# A helical minibinder on the surface of a chagasin domain

The surface this binder covered was made of two loops and the strands beside them, a mix of aromatic rings, prolines and polar side chains. It belonged to the proteinase inhibitor I42 chagasin domain-containing protein from Streptomycetaceae. Every structure and binding outcome here came from prediction, and none was measured.

The target sequence was: MTDDDGARRVDIVHRPGDPPSEALRVRVGDEIAVTLHGSPAYGWTPVEVTEGPLAVVEAHATEGTVHATFRATAAGVAGLRSTSSFRGDRFGPRTRLWRLQVHVDQS

The 72-residue binder started as: SLEDADLSIPEYIRAIRLLLRYALRKSPGDKLAKRYKRNYRVIARLARKSSAYKEDLKQLFQDVIRTIRRKQ

Here is the predicted structure of the unmutated complex.
């Protein structure tokens, strides 16, 4: 069985002040672990799969910081997205957009 | 560009205050600008006491500038 060889985990960590858009290249079977750090005044929404072949493995949030792990399930292009808003004002304006474009190659 | 500037905390506070005053003078019923004003009051108070909030001021400054530019 050659399919299981080389599967890996890629950690994506975003901190206040980091660029809002990122790109990543992975292979089918890889996992992508995302951490979006909130700031003292702003927090992130749950990470959403906007398109493409990613399955949620786990997700949780604490005090404006969000964690989510995805598995690449097929070749293609996928997108992840989250937005940031002022903490304690959940209906306030979404002031930041974080985006990750994921290119998934065959194994 | 102006929104990419790296200002001091007092400079951000003054700049955001002036931009919000301008925005609300032009459009007194601007709900988005009113929400930014509420956020500004909280963040500015905290940032005067702690540098941990400087990045939050920068983010708010950028948001206010972008909002004003979209209306121009």
């Amino acid at each position: 069985m050659t399919d299981d060889d080389g599967a890996r985990r890629v950690d994506i960590v975003h901190r206040p002040g980091d660029p809002p858009s990122e790109a990543l290249r992975v292979r089918v079977g890889d996992e992508i672990a995302v951490t979006l750090h909130g700031s003292p005044a702003y927090g992130w929404t749950p990470v959403e799969v906007t398109e493409g072949p990613l399955a949620v493995v786990e997700a949780h949030a604490t005090e404006g910081t969000v964690h989510a792990t995805f598995r690449a399930t097929a070749a293609g292009v996928a997108g992840l997205r989250s937005t940031s808003s002022f903490r304690g004002d959940r209906f306030g304006p979404r002031t930041r957009l974080w985006r990750l474009q994921v290119h998934v190659d065959q194994s | 560009s102006l929104e990419d500037a790296d200002l001091s905390i007092p400079e951000y506070i003054r700049a955001i205050r002036l931009l919000l005053r301008y925005a609300l003078r032009k459009s007194p019923g601007d709900k988005l600008a009113k929400r930014y004003k509420r956020n500004y009051r909280v963040i500015a108070r905290l940032a005067r006491k702690s540098s941990a909030y400087k990045e939050d001021l920068k983010q708010l400054f950028q948001d206010v500038i972008r909002t004003i530019r979209r209306k121009q």

On the binder's second helix, L32, R35 and Y36 gathered around target P93, and R35 formed a salt bridge with target D89. Binder N39, V42 and I43 lay against target F86. On the third helix, Y53 and D56 met the target's S39 to Y42 stretch, while binder Q59 and D63 reached target R96.

Each candidate was made from the best design so far, which I'll call the template, and compared with it.

## Along the two contact helices

The first candidate changed N to Y at position 39 and K to R at position 54. Predicted affinity was lower. Binder N39 had rested on target F86, while K54 had no steady partner. The candidate could not be placed reliably, so neither mutation could be singled out.

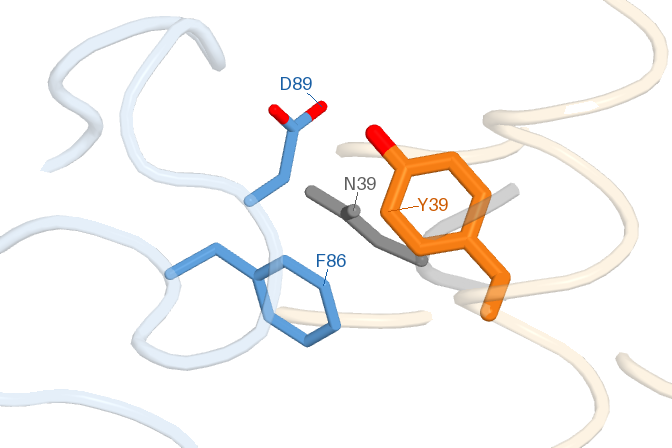
N to Y at binder position 39 near target F86 and D89, with the old side chain gray, the new one orange and target residues blue. Only one of the repeated predictions is pictured each time, with dashes for its possible hydrogen bonds; only those that persist from model to model count as bonds in the text.

Next came A to Y at position 52, which lowered predicted affinity. The alanine, on the third helix, had just grazed target P40. A large ring may have crowded that loop, though there was no dependable pose to confirm it.

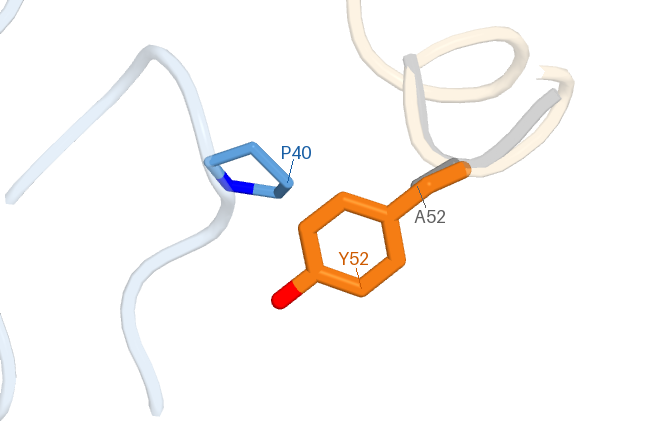
A to Y at position 52, overlaid on the template's pose beside target P40.

With V to Y at position 42 and E to F at position 55, predicted affinity was about the same. The tyrosine lay on target F86, as the valine had. The phenylalanine settled against target P16 and G17, which the glutamate had only brushed. That extra contact brought no net gain, and the template stayed.

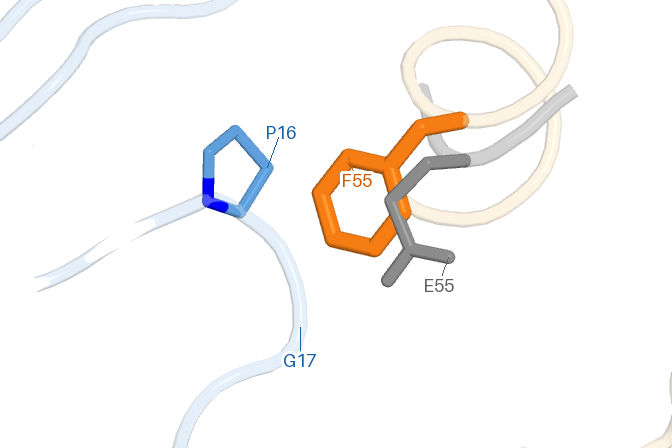
E to F at position 55, with target P16 and G17.

Changing L to M at position 32 and R to P at position 35 gave lower predicted affinity. Both original residues had touched target P93, and no clear pose emerged without them. Proline could not replace the salt bridge to target D89 and may also have disturbed the helix.

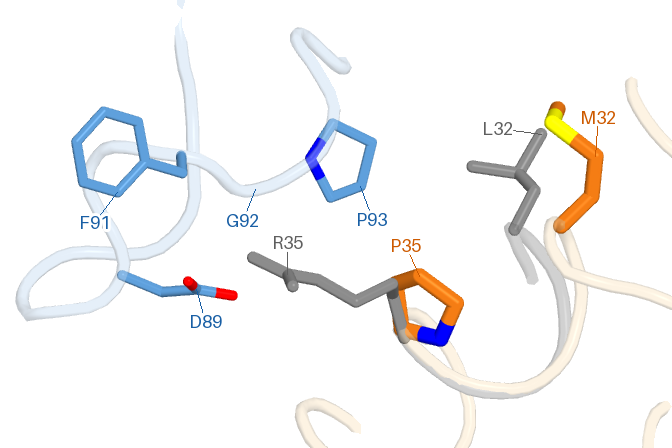
R to P at position 35 and L to M at position 32, overlaid on the template's pose near target D89 and P93.

## The third helix and target Y42

The next mutation was Q to R at position 59, and predicted affinity was much higher. The glutamine had simply leaned on target R96. The arginine kept that contact, lay against target Y42, and hydrogen-bonded to target T95 and to both the side chain and backbone of target S84. Binder D63 also gained a hydrogen bond to T95.

Arginine's reach and many hydrogen-bond donors apparently outweighed the nearby positive charge of target R96. This candidate became the template.

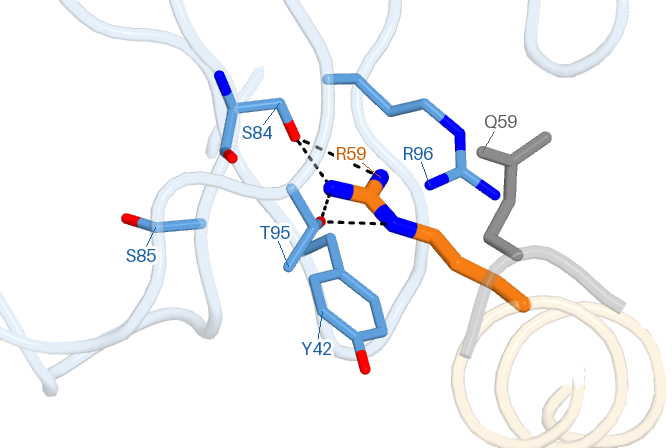
Q to R at position 59, among target Y42, S84, T95 and R96.

Then came D to L at position 56 with R to Y at position 66. Predicted affinity was far lower, and the binder's placement became uncertain. Binder D56 had hydrogen-bonded to target S39 and the backbone of A41, which a leucine side chain cannot do. Binder R66 had sat near target R96, so any relief of charge repulsion was evidently not enough.

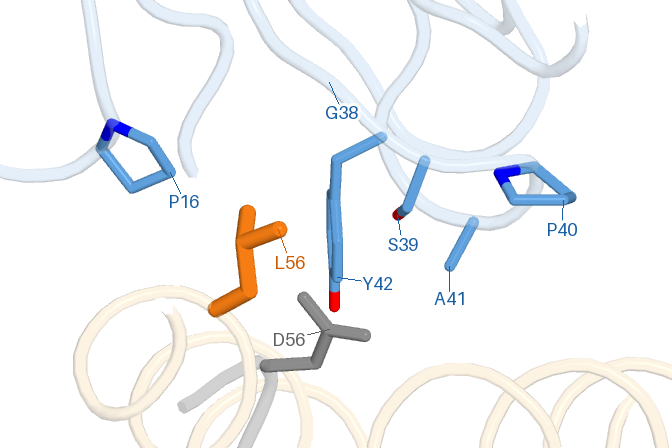
D to L at position 56, with target S39, P40, A41 and Y42.

## The second helix and the F86 to P93 stretch

Pairing N to Y at position 39 with V to F at position 42 made predicted affinity much higher. Both positions still touched target F86, now with aromatic rings, and binder Y39 added packing and a hydrogen bond with target D89. Both mutations joined R59 in the template.

Remember that the same tyrosine had appeared in the first candidate, with a different partner mutation and without R59. Its value may have depended on that context, or binder F42 may have supplied much of the gain.

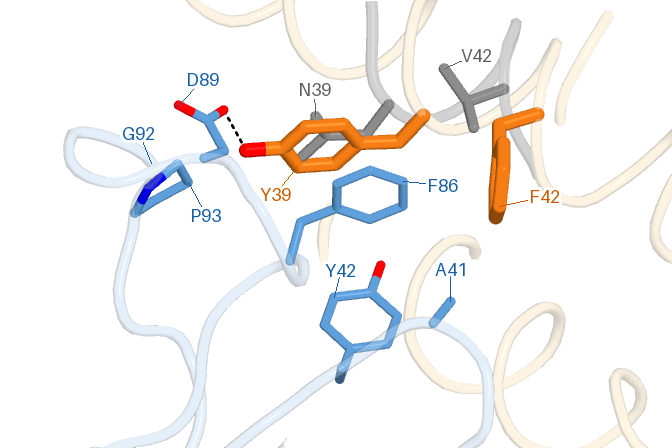
N to Y at position 39 and V to F at position 42, with target F86, D89 and neighboring residues.

A single mutation followed, R to Q at position 35, and predicted affinity came out much lower. The glutamine still hydrogen-bonded to target D89, but the salt bridge was gone, along with the packing against target G92 and P93. This suggested that arginine's charge and length supplied something a neutral hydrogen bond could not.

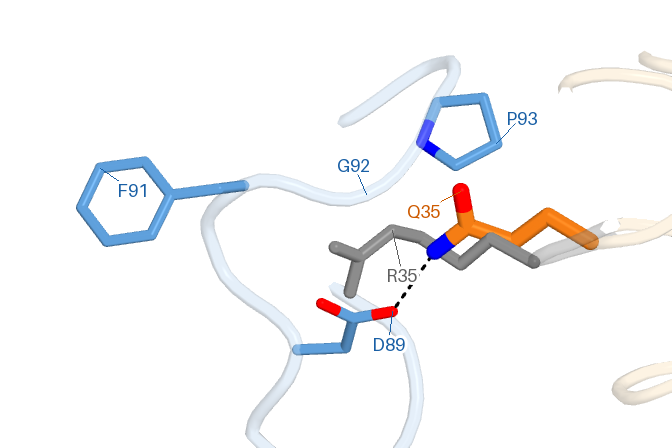
R to Q at position 35, beside target D89, F91, G92 and P93.

For R to N at position 35 plus R to Y at position 59, predicted affinity was again far lower. The short asparagine kept only target P93. The tyrosine found new partners, including target P16, H37, G38 and S39, but gave up the hydrogen bonds to target S84 and T95. Touching more residues did not appear to make up for the two arginines.

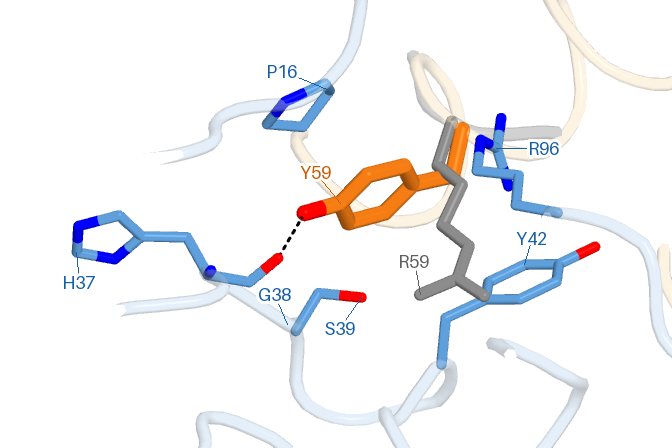
R to Y at position 59 near target P16, H37, Y42 and R96, with the template overlaid on the new pose.

## The middle of the interface and the P40 edge

Another candidate carried L to I at position 60 and D to L at position 63. Its predicted affinity was much lower. Binder L60 had scarcely reached target Y42, whereas I60 engaged both Y42 and F86. L63 lay on target F86 and P93, in place of the aspartate's bonds to target T95 and R96. The pose shifted, and binder L32 and Y36 left target P93. The new hydrophobic contacts seemed a poor exchange for those lost.

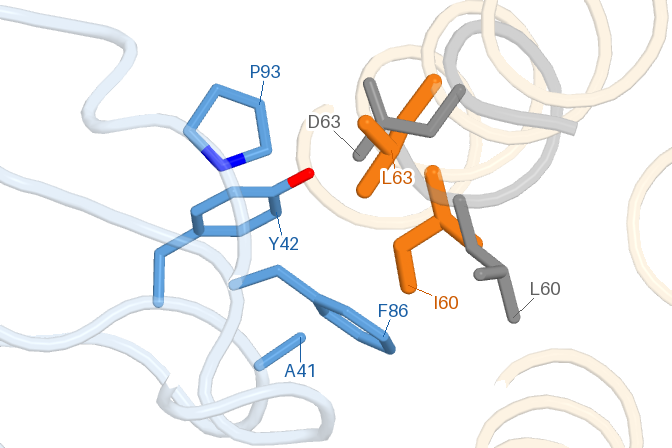
D to L at position 63 and L to I at position 60 near target Y42, F86 and P93, with the template overlaid on the new pose.

Y to V at position 53 lowered predicted affinity. Valine still touched target P40, as tyrosine had. Elsewhere, binder F42 and L46 picked up target A41 and P40 respectively, while binder I43 lost target Y42. These mixed changes did not clearly explain the result.

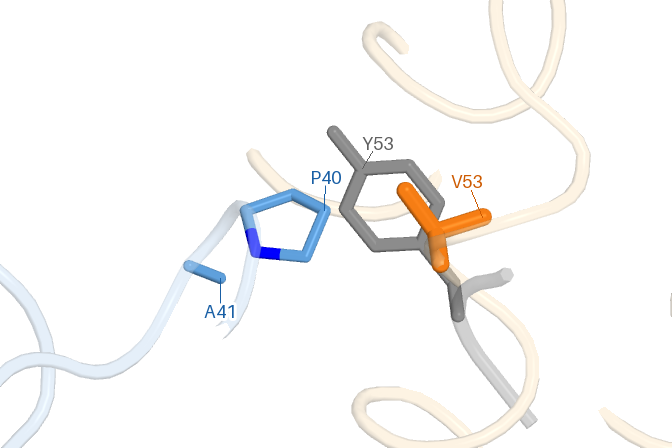
Y to V at position 53, with target P40 and A41.

After I to Q at position 43 and Y to E at position 53, predicted affinity was far lower, with no trustworthy pose. Binder I43 had nestled among target A41, Y42 and F86, and Y53 had covered target P40. Polar replacements probably suited these largely nonpolar surfaces poorly, although their separate effects were unknown.

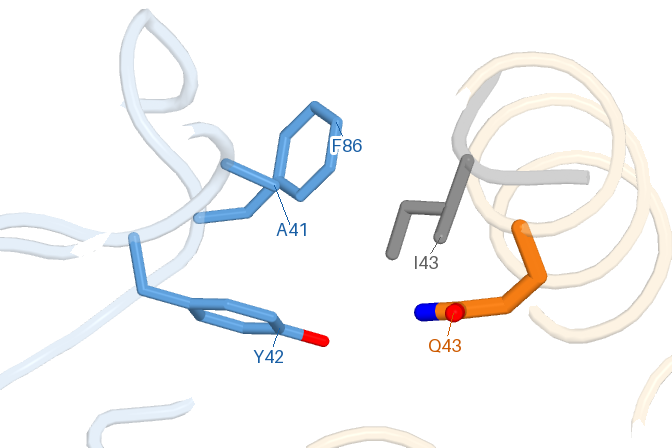
I to Q at position 43, overlaid on the template's pose against target A41, Y42 and F86.

## Around target D89, R96 and S39

R to Y at position 35, on its own, left predicted affinity much lower. The complex could not be modelled with confidence. As with glutamine, a likely cause was the missing positive charge opposite target D89.

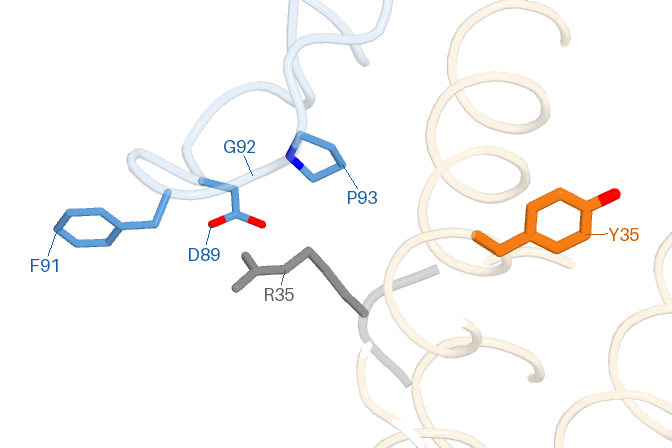
R to Y at position 35, overlaid on the template's pose near target D89, F91, G92 and P93.

R to N at position 35 returned, this time with R to Q at position 66. The result was far lower predicted affinity and no settled pose. Removing a positive charge near target R96 did not rescue a binder that could no longer form its salt bridge to target D89.

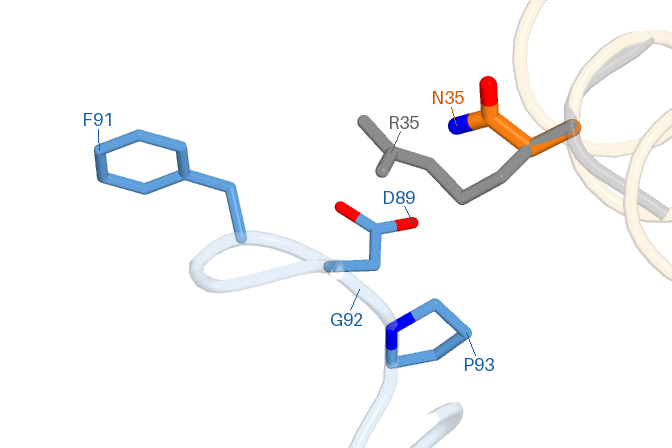
R to N at position 35, overlaid on the template's pose beside target D89 and P93.

With R to L at position 38 and R to E at position 66, predicted affinity was much lower. Binder R38 had skimmed target D89, and the leucine found no lasting contact. You might have expected E66 to pair with target R96, but it lay against target R94. Binder R59 also lost its packing on target S84. These modest changes did not readily account for so large a drop.

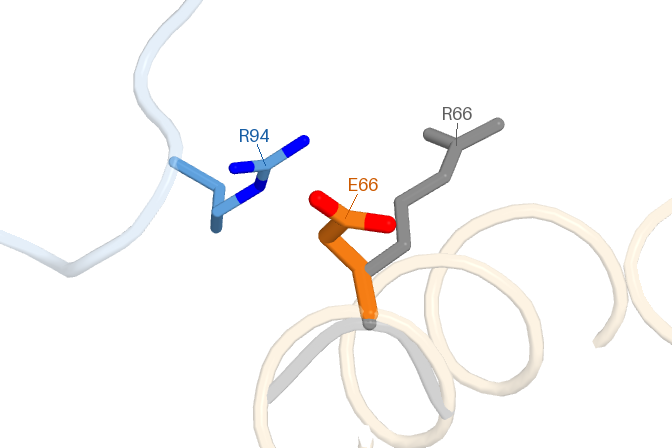
R to E at position 66 beside target R94, with the template overlaid on the new pose.

D to A at position 56 gave far lower predicted affinity, and the binder had no reliable placement. Alanine could not make the aspartate's hydrogen bonds to target S39 and A41, and offered less surface to target Y42. Unlike the earlier leucine candidate, this one isolated position 56, and it pointed to the aspartate as an anchor.

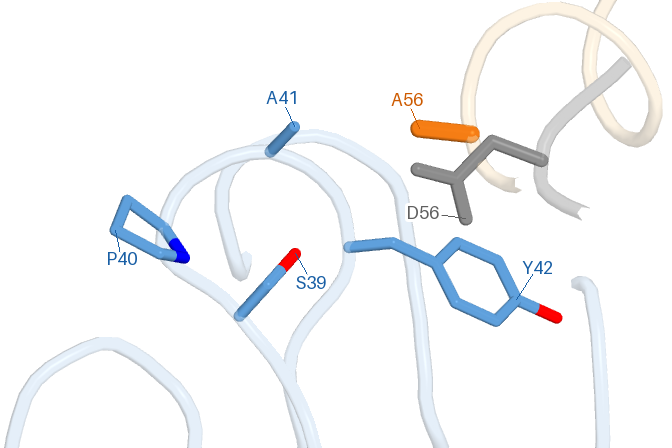
D to A at position 56, with target S39, P40, A41 and Y42.

## The whole interface

The best design carried three mutations: Q to R at position 59, N to Y at position 39 and V to F at position 42. Its predicted affinity was much higher than the starting design's, and its interface was modelled with confidence.

Its sequence was: SLEDADLSIPEYIRAIRLLLRYALRKSPGDKLAKRYKRYYRFIARLARKSSAYKEDLKRLFQDVIRTIRRKQ

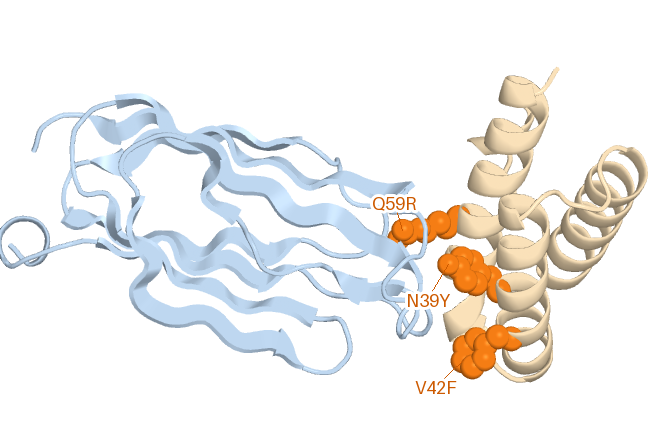
The final complex, with the target pale blue, the binder pale orange and the side chains that differ from the start as orange spheres.

So what did this target want? On the binder's second helix, the predictions favored a long, positive arginine at 35 opposite target D89, and the aromatic pair Y39 and F42 over target F86. They also favored keeping hydrophobic I43 between target Y42 and F86, though that position was never changed alone.

On the third helix, they favored a tyrosine at 53 against target P40, an aspartate at 56 for target S39 and A41, and an arginine at 59 reaching target S84 and T95. Evidence from paired mutations also supported an aspartate at 63 facing target R96.

The predictions argued against swapping those charged anchors for neutral or hydrophobic side chains, and against a bulky ring at binder position 52. Nor did they reward removing binder R66 from beside target R96, although that was only tried alongside other mutations.